# Designing a minibinder for a Rhizobium DUF982 protein

The target is a DUF982 domain-containing protein from Rhizobium sp. TH2, and the sequence here may be just one domain of it. Its binding site combines a helical surface with a largely hydrophobic loop.

Target sequence: MQVIETFWRKPITVRLQNSLQHTFHSLEDTIDFLEKEWPVKFGVHHRRALDLCRAAAKRMVATEAAREALISACLEANMPLVMNFPSSPQQPQPQVLP

Starting 87-residue binder: SLEEQEKIKTLLENLYVVFQLFLSNEKIARVYAQLSAVLSSPAFRPKRYSPERVEEYKALLRESLAAIEDVDGPSLDVLKEQIRAVV

Backbone model:
Amino acid sequence: MQVIETFWRKPITVRLQNSLQHTFHSLEDTIDFLEKEWPVKFGVHHRRALDLCRAAAKRMVATEAAREALISACLEANMPLVMNFPSSPQQPQPQVLP
Amino acid sequence: SLEEQEKIKTLLENLYVVFQLFLSNEKIARVYAQLSAVLSSPAFRPKRYSPERVEEYKALLRESLAAIEDVDGPSLDVLKEQIRAVV
């Protein structure tokens, strides 16, 4: 197993169908999840995301293309994206450094 | 219905997130500004909306669809399909 991981510049967090959150940190973790834990079989966007993430891990396509394909697969599976919205949040995540 | 309103709410939230990837497109950037204003409004937070609010949100979905109709992208393709199912 090749263990050299390419990390997403910004991790992707989704709400899974069981209501728990999952964060994709690397292409390798993303590929494993797409192969083994995806809740929707035979989705067009699932296949595309798997193909593009594999290609990006081999540096054959841009990671940005793989990221958008992953987002499309998540939307196809009704796993909504979890991101900061323009509401006035209480500091829910300590992710911003001055 | 409440299910329809939840789908509309989720669609607007997903559009806001995805449109951040396409802000170099002027049409998308304009609709993104509208999405930002809607999502920051207290009127967006409730689970239920008046019929007038629902129609306002559907109009924004139609504007979003129009802005991305000619733009390629797998995330946009999913959003186009989902918007068309609701409007």
């Amino acid at each position: 197993m090749q263990v050299i991981e390419t990390f997403w510049r910004k991790p992707i967090t989704v709400r899974l169908q069981n209501s728990l959150q999952h964060t994709f940190h690397s292409l390798e973790d993303t590929i494993d999840f797409l192969e083994k834990e995806w809740p929707v079989k035979f989705g067009v966007h699932h296949r595309r995301a798997l193909d593009l993430c594999r290609a990006a891990a081999k540096r054959m396509v841009a990671t940005e293309a793989a990221r958008e394909a992953l987002i499309s697969a998540c939307l196809e599976a009704n796993m909504p994206l979890v991101m900061n919205f323009p509401s006035s949040p209480q500091q829910p995540q300590p992710q911003v450094l001055p | 219905s409440l299910e329809e309103q939840e789908k509309i709410k989720t669609l607007l939230e997903n559009l806001y997130v995805v449109f951040q990837l396409f802000l170099s497109n002027e049409k998308i950037a304009r609709v993104y500004a509208q999405l930002s204003a809607v999502l920051s409004s207290p009127a967006f937070r409730p689970k239920r909306y008046s019929p007038e609010r629902v129609e306002e949100y559907k109009a924004l979905l139609r504007e979003s669809l129009a802005a991305i109709e000619d733009v390629d992208g797998p995330s946009l393709d999913v959003l186009k399909e989902q918007i068309r199912a609701v409007v």

All structures and outcomes here come from computer prediction, and none is measured in a lab.

At the start, binder helix 1 lies along the target loop, from Pro80 to Phe85, while helix 4 meets target His45, Arg48, Glu68, Ser72 and Leu75. Each design mutates the parent sequence, meaning the best binder so far.

## Binder helices 1 and 4

What does Asn14→Phe/Val17→Ile do? It brings a large predicted loss. Binder Asn14 rests against target Leu75, and Val17 against target Leu81 and Met83. Both replacements are bigger and may crowd helix 1, but the variant has no reliable pose in which to check this.

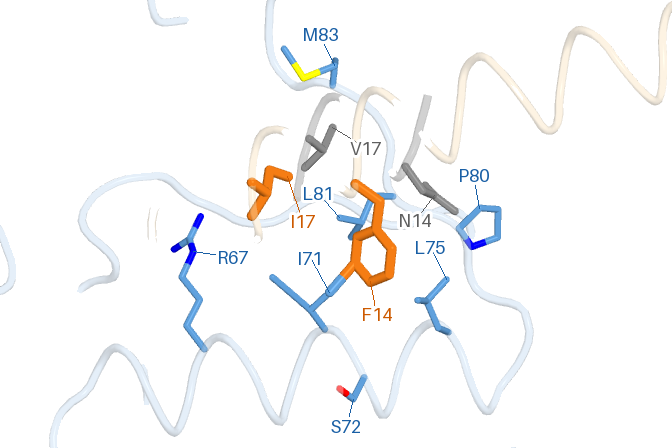
Asn14→Phe/Val17→Ile near target Leu75, Leu81 and Met83, with old side chains gray, new ones orange and target residues blue. In every panel, a dashed line is a polar contact in that particular model; a bond that most other predictions lack is treated as absent in the text.

How does Pro74→Val/Asp77→Glu fare? The result is a predicted loss. Binder Pro74 touches target Arg48 and Glu68, whereas binder Asp77 has no lasting partner. That makes the proline the likelier cause, though the new contacts are uncertain.

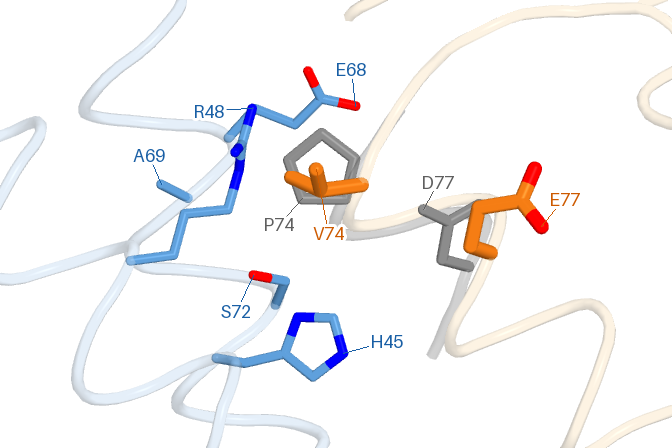
Pro74→Val/Asp77→Glu near target His45, Arg48 and Glu68.

What about Val17→Tyr/Val78→Asn? A large predicted loss follows. Binder Val17 sits on the target loop, and Val78 nestles among target His45, Ser72 and Leu75. Tyrosine adds bulk and asparagine adds polarity, and either could explain why the binder finds no clear placement.

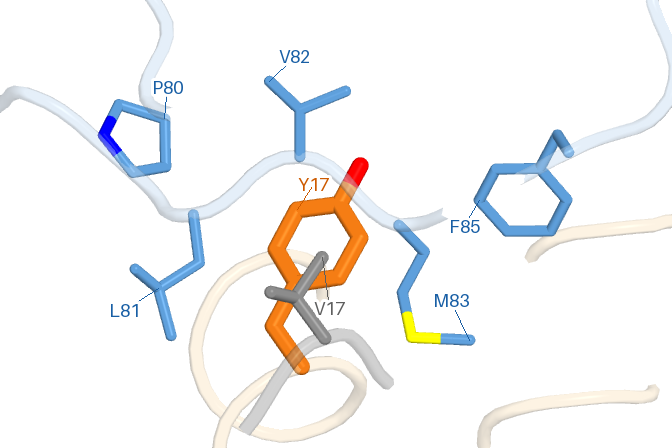
Val17→Tyr beside target Leu81, Met83 and Phe85.

Is there room for the rings of Leu21→Phe/Leu79→Phe? The predicted loss is large. Binder Leu21 only grazes target Ile71, while Leu79 leans on target Leu75. One or both rigid rings may fit poorly, although their positions remain unresolved.

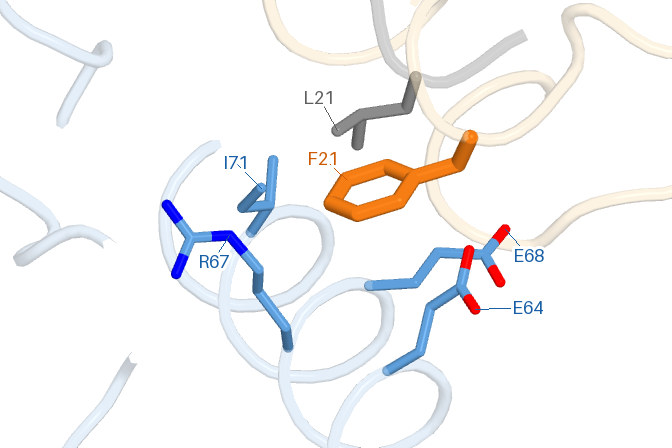
Leu21→Phe near target Arg67, Glu68 and Ile71.

## Around target Glu68

What happens with Pro74→Lys alone? It causes a large predicted loss. Lysine could in principle pair with target Glu68, but the proline's other partner, target Arg48, is positive, and no dependable pose emerges. Together with the valine design, this suggests that proline's compact ring suits the beginning of helix 4.

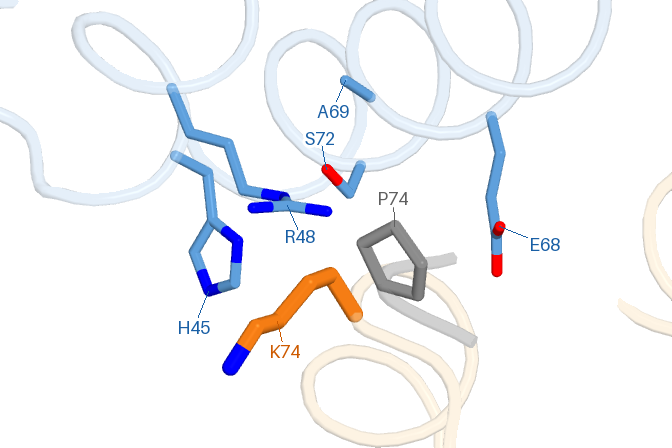
Pro74→Lys near target Arg48, Glu68 and Ser72.

How does the binder take Phe22→Leu? This is a large predicted loss. Binder Phe22, in the loop after helix 1, lies against target Glu68. Leucine is still hydrophobic, so the ring's broad face may be what matters, but the variant cannot be placed with confidence.

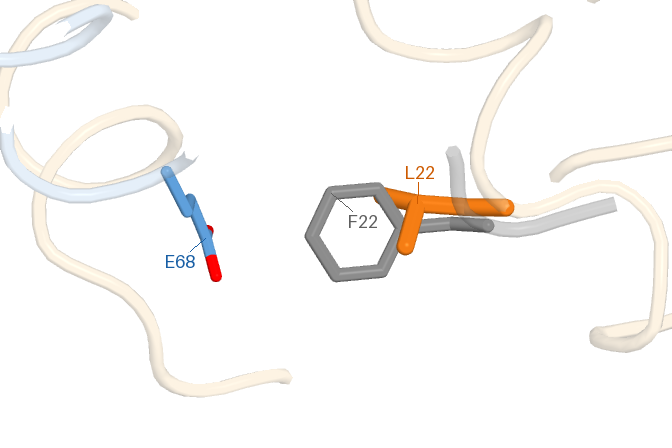
Phe22→Leu beside target Glu68, with the variant overlaid on the parent's pose.

Does the small addition in Gly73→Ser matter? It does, giving a predicted loss. Binder Gly73 just brushes target Glu68, too lightly to explain the result, and serine's contacts are unclear. The loop before helix 4 may need a backbone shape that glycine adopts more easily.

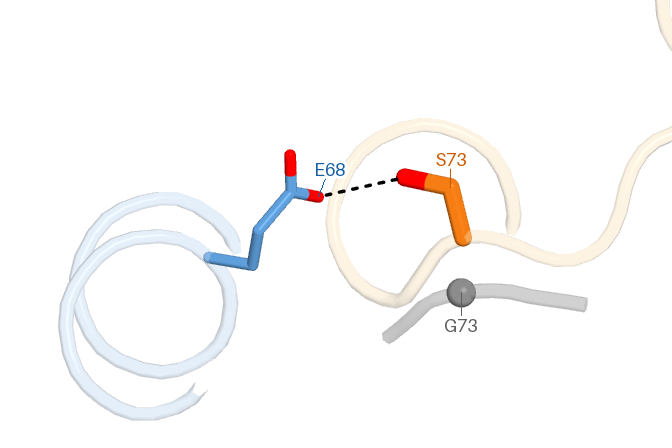
Gly73→Ser beside target Glu68.

## Target Leu75 and the loop beyond it

What comes of Val78→Asn/Gln82→Glu? The pair yields a large predicted loss. Binder Val78 touches target Leu75, and binder Gln82 hydrogen-bonds to that leucine's backbone. Asparagine offers less nonpolar surface, and charged glutamate cannot donate a hydrogen bond. With no trustworthy pose and neither tried alone, the cause stays open.

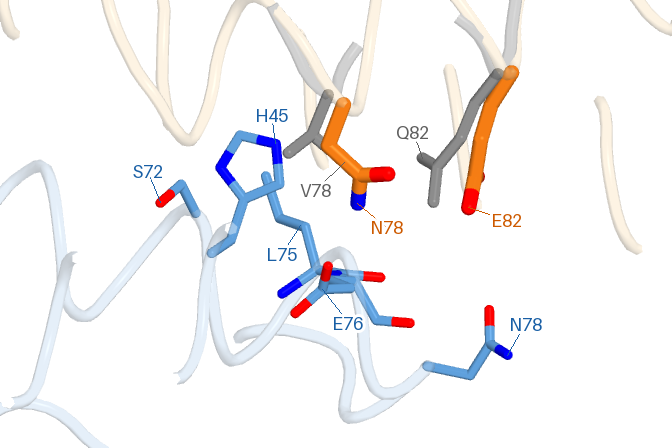
Val78→Asn/Gln82→Glu overlaid on the parent's pose, near target His45, Ser72 and Leu75.

And Tyr16→Arg, in helix 1? It registers a predicted loss. Binder Tyr16 meets target Phe85, one aromatic side chain against another. Flexible, charged arginine probably covers that surface less well, though where it would lie is uncertain.

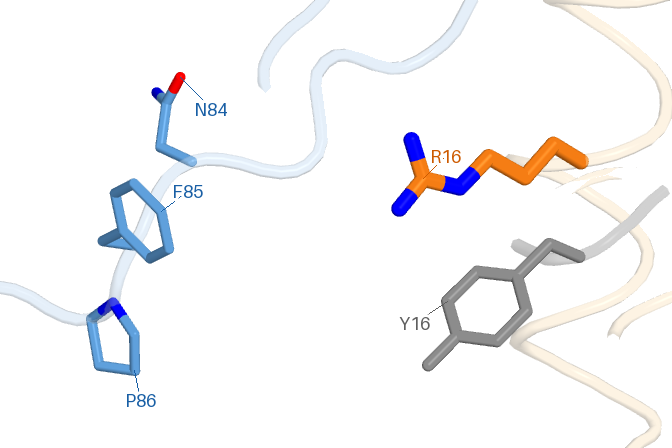
Tyr16→Arg near target Asn84, Phe85 and Pro86.

Where does Asn14→Met/Leu21→Phe lead? It leads to a large predicted loss. The original side chains meet target Leu75 and, faintly, Ile71, while the variant settles into no convincing pose. Methionine gives up an amide and phenylalanine adds bulk, so either could be responsible.

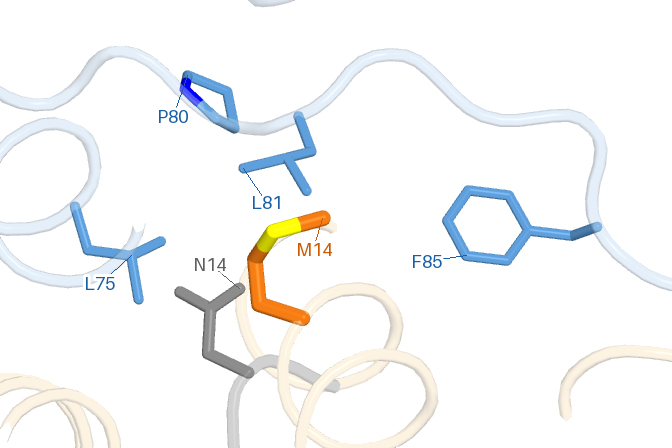
Asn14→Met near target Leu75, Pro80 and Leu81.

What is the effect of Val54→Leu/Gln82→Leu? It produces a large predicted gain, and both mutations enter the parent sequence. Binder position 54, in helix 3, has no stable target contact before or after. Binder Leu82 gives up the hydrogen bond to target Leu75 and only skims that residue, while binder Asn14 shifts from target Leu75 to Leu81.

These contacts do not readily explain the gain. Leucine favors helices and might steady the binder's fold, but neither mutation can be credited separately.

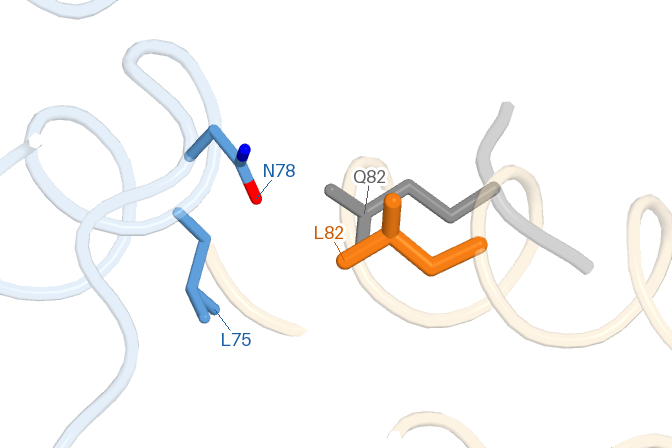
Gln82→Leu beside target Leu75 and Asn78.

## Along the target helix from Glu68 to Ser72

What does Leu21→Met do to this parent sequence? It gives a predicted gain and is carried forward. Binder Leu21 by now rests on target Glu68, and methionine keeps that contact while also reaching target Ile71. Its flexible, unbranched chain plausibly follows this surface better than leucine or the phenylalanine of the earlier paired mutations.

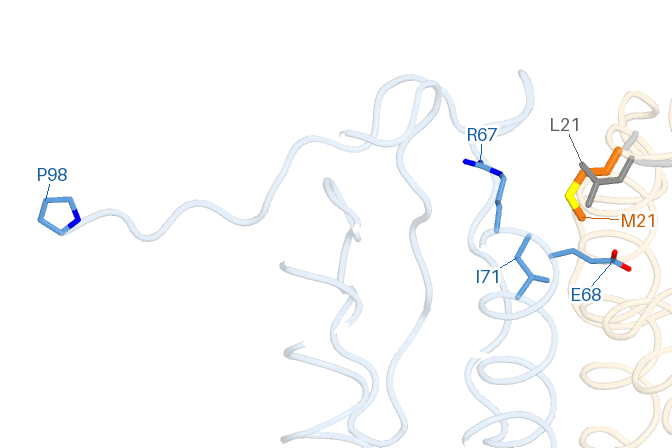
Leu21→Met near target Arg67, Glu68 and Ile71.

How does Asn14→Leu/Ser75→His turn out? It ends in a large predicted loss. Binder Asn14 now hydrogen-bonds to the backbone of target Leu81, and binder Ser75 bonds to target Glu68 through both backbone and side chain. Leucine lacks the amide, and histidine may be too big for serine's place, although the new pose is unreliable.

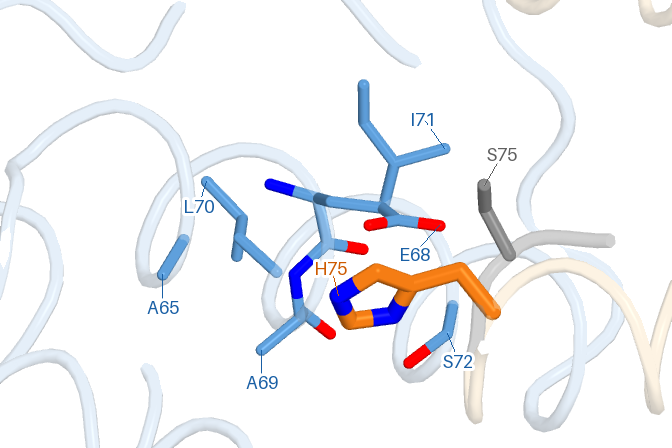
Ser75→His overlaid on the parent's pose, near target Glu68 and Ser72.

Does Phe22→Leu behave differently in the current parent sequence? No, the predicted loss is again large. Leucine fails to keep the ring's contact with target Glu68, and the binder shifts. Binder Glu13 leaves target Met83, and binder Asn14 loses its packing and hydrogen bond with target Leu81, moving to target Leu75. The ring thus seems to help position all of helix 1.

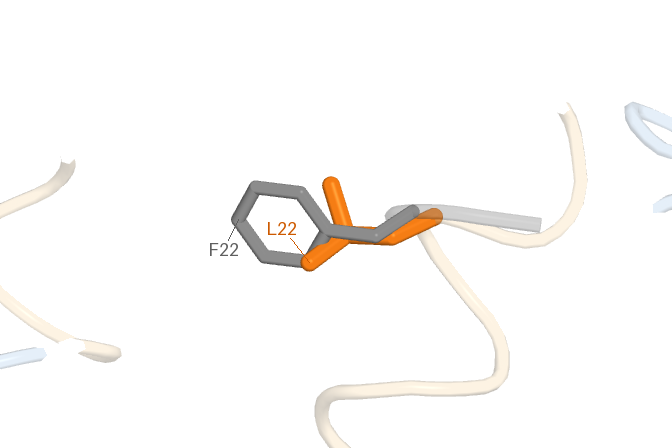
Phe22→Leu, with the parent binder overlaid on the variant's pose.

What follows from Val18→Ala/Ser75→Asn? This design shows a large predicted loss. Binder Val18 makes only glancing contact with target Ile71 and Leu81, whereas binder Ser75 fits against target Glu68 and Ser72. Asparagine may be too long to copy serine's hydrogen bonding, but the pose is doubtful and the alanine could also contribute.

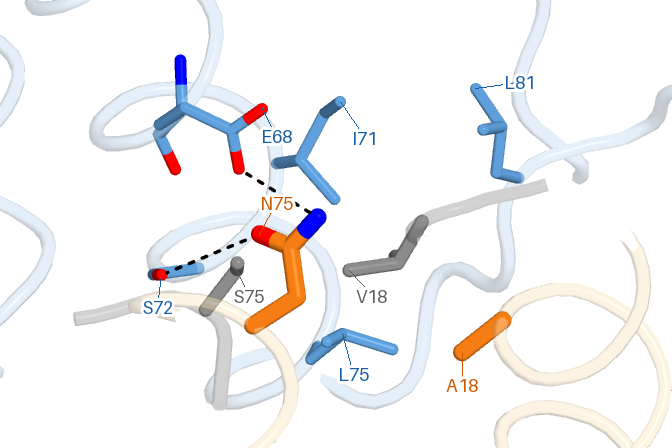
Val18→Ala/Ser75→Asn near target Glu68, Ile71, Ser72 and Leu81.

## Binder helix 1 beside target Met83

How do the neighboring mutations Glu13→Tyr/Asn14→Leu fare? Together they give a large predicted loss. Binder Glu13 lies against target Met83, and Asn14 against target Pro80 and Leu81. The new contacts cannot be established, but leucine's side chain has no way to keep the hydrogen bond to the target backbone, which may be part of the cost.

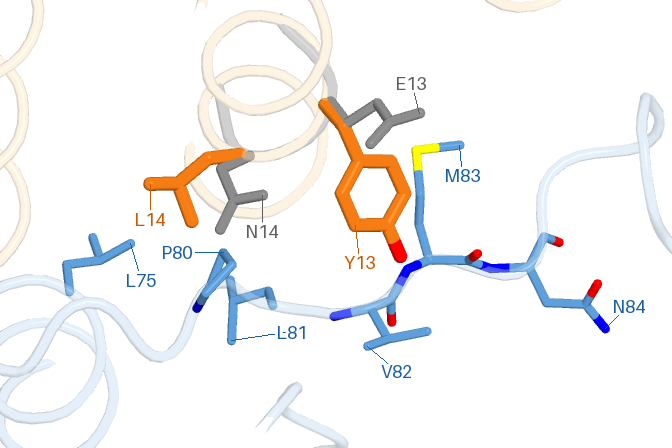
Glu13→Tyr/Asn14→Leu overlaid on the parent's pose, near target Pro80, Leu81 and Met83.

What if Glu13→Arg reverses the charge? A large predicted loss results. Arginine does not hold glutamate's contact with target Met83, and binder Asn14 picks up target Leu75. Since methionine is uncharged, lost packing or altered charge balance within the binder is a likelier reason than repulsion at this contact.

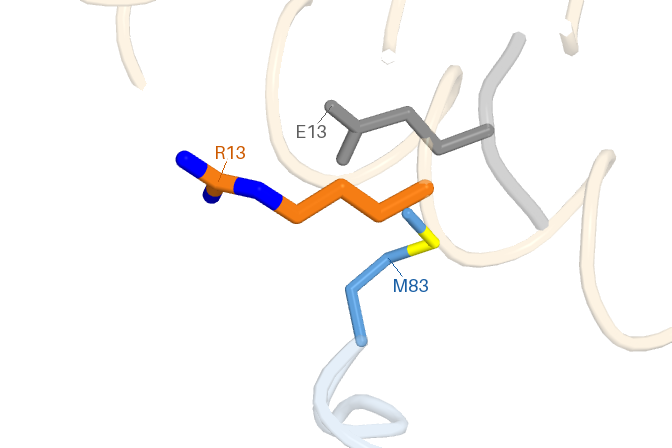
Glu13→Arg beside target Met83.

What does Glu13→Val/Phe22→Tyr bring? The outcome is a predicted loss. Valine still touches target Met83, and tyrosine stays against target Glu68 while adding a hydrogen bond to it. Elsewhere, binder Val78 loses target Ser72 and binder Asn14 gains target Leu75. The contacts offer no clear cause, and an extra hydrogen bond evidently guarantees no gain.

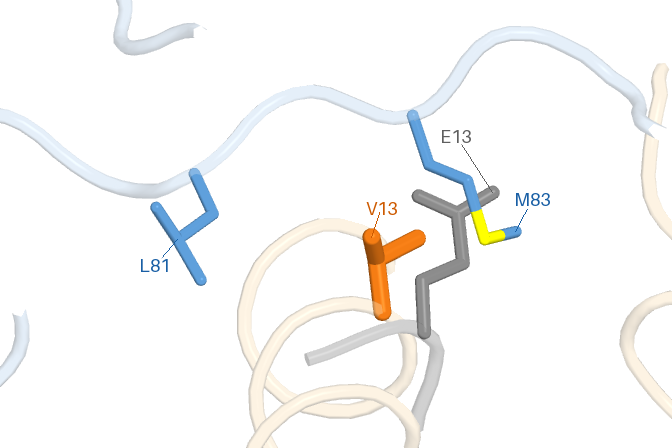
Glu13→Val beside target Leu81 and Met83.

## The whole interface

The best design overall carries Leu21→Met/Val54→Leu/Gln82→Leu, a large predicted gain over the start, and its interface is modelled with confidence.

Final sequence: SLEEQEKIKTLLENLYVVFQMFLSNEKIARVYAQLSAVLSSPAFRPKRYSPERLEEYKALLRESLAAIEDVDGPSLDVLKELIRAVV

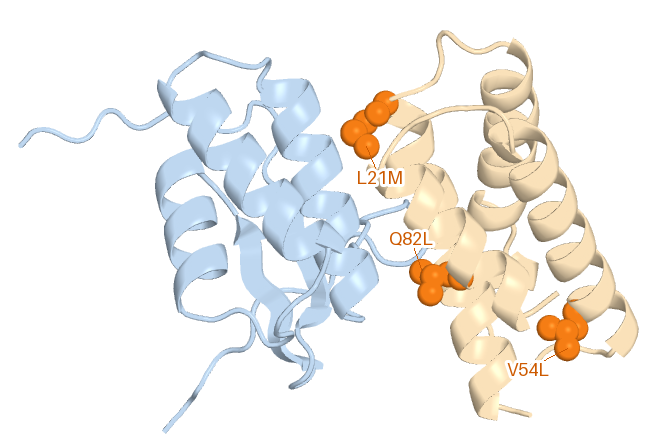
The final complex, with the target pale blue, the binder pale orange and the side chains of Leu21→Met/Val54→Leu/Gln82→Leu as orange spheres.

Along the target loop, the predictions favor an amide at binder position 14 to bond with the backbone of target Leu81. Around it, the binder's Thr10, Glu13, aromatic Tyr16, compact Val17 and Leu39 cover target Pro80, Leu81, Met83 and Phe85.

Around target Glu68, they favor a binder with flexible Met21, aromatic Phe22 and the small Gly73, Pro74 and hydrogen-bonding Ser75. Nonpolar binder Val78 and Leu79 cover target Leu75, while binder Leu54 and Leu82 are supported only as a pair.

The predictions argue against arginine at binder positions 13 and 16, lysine at 74, leucine at 22 and serine at 73. Less directly, because the evidence comes from paired mutations, they also discourage hydrophobic replacements at 14, bigger side chains at 17 and 75, phenylalanine at 21 or 79, and asparagine at 78.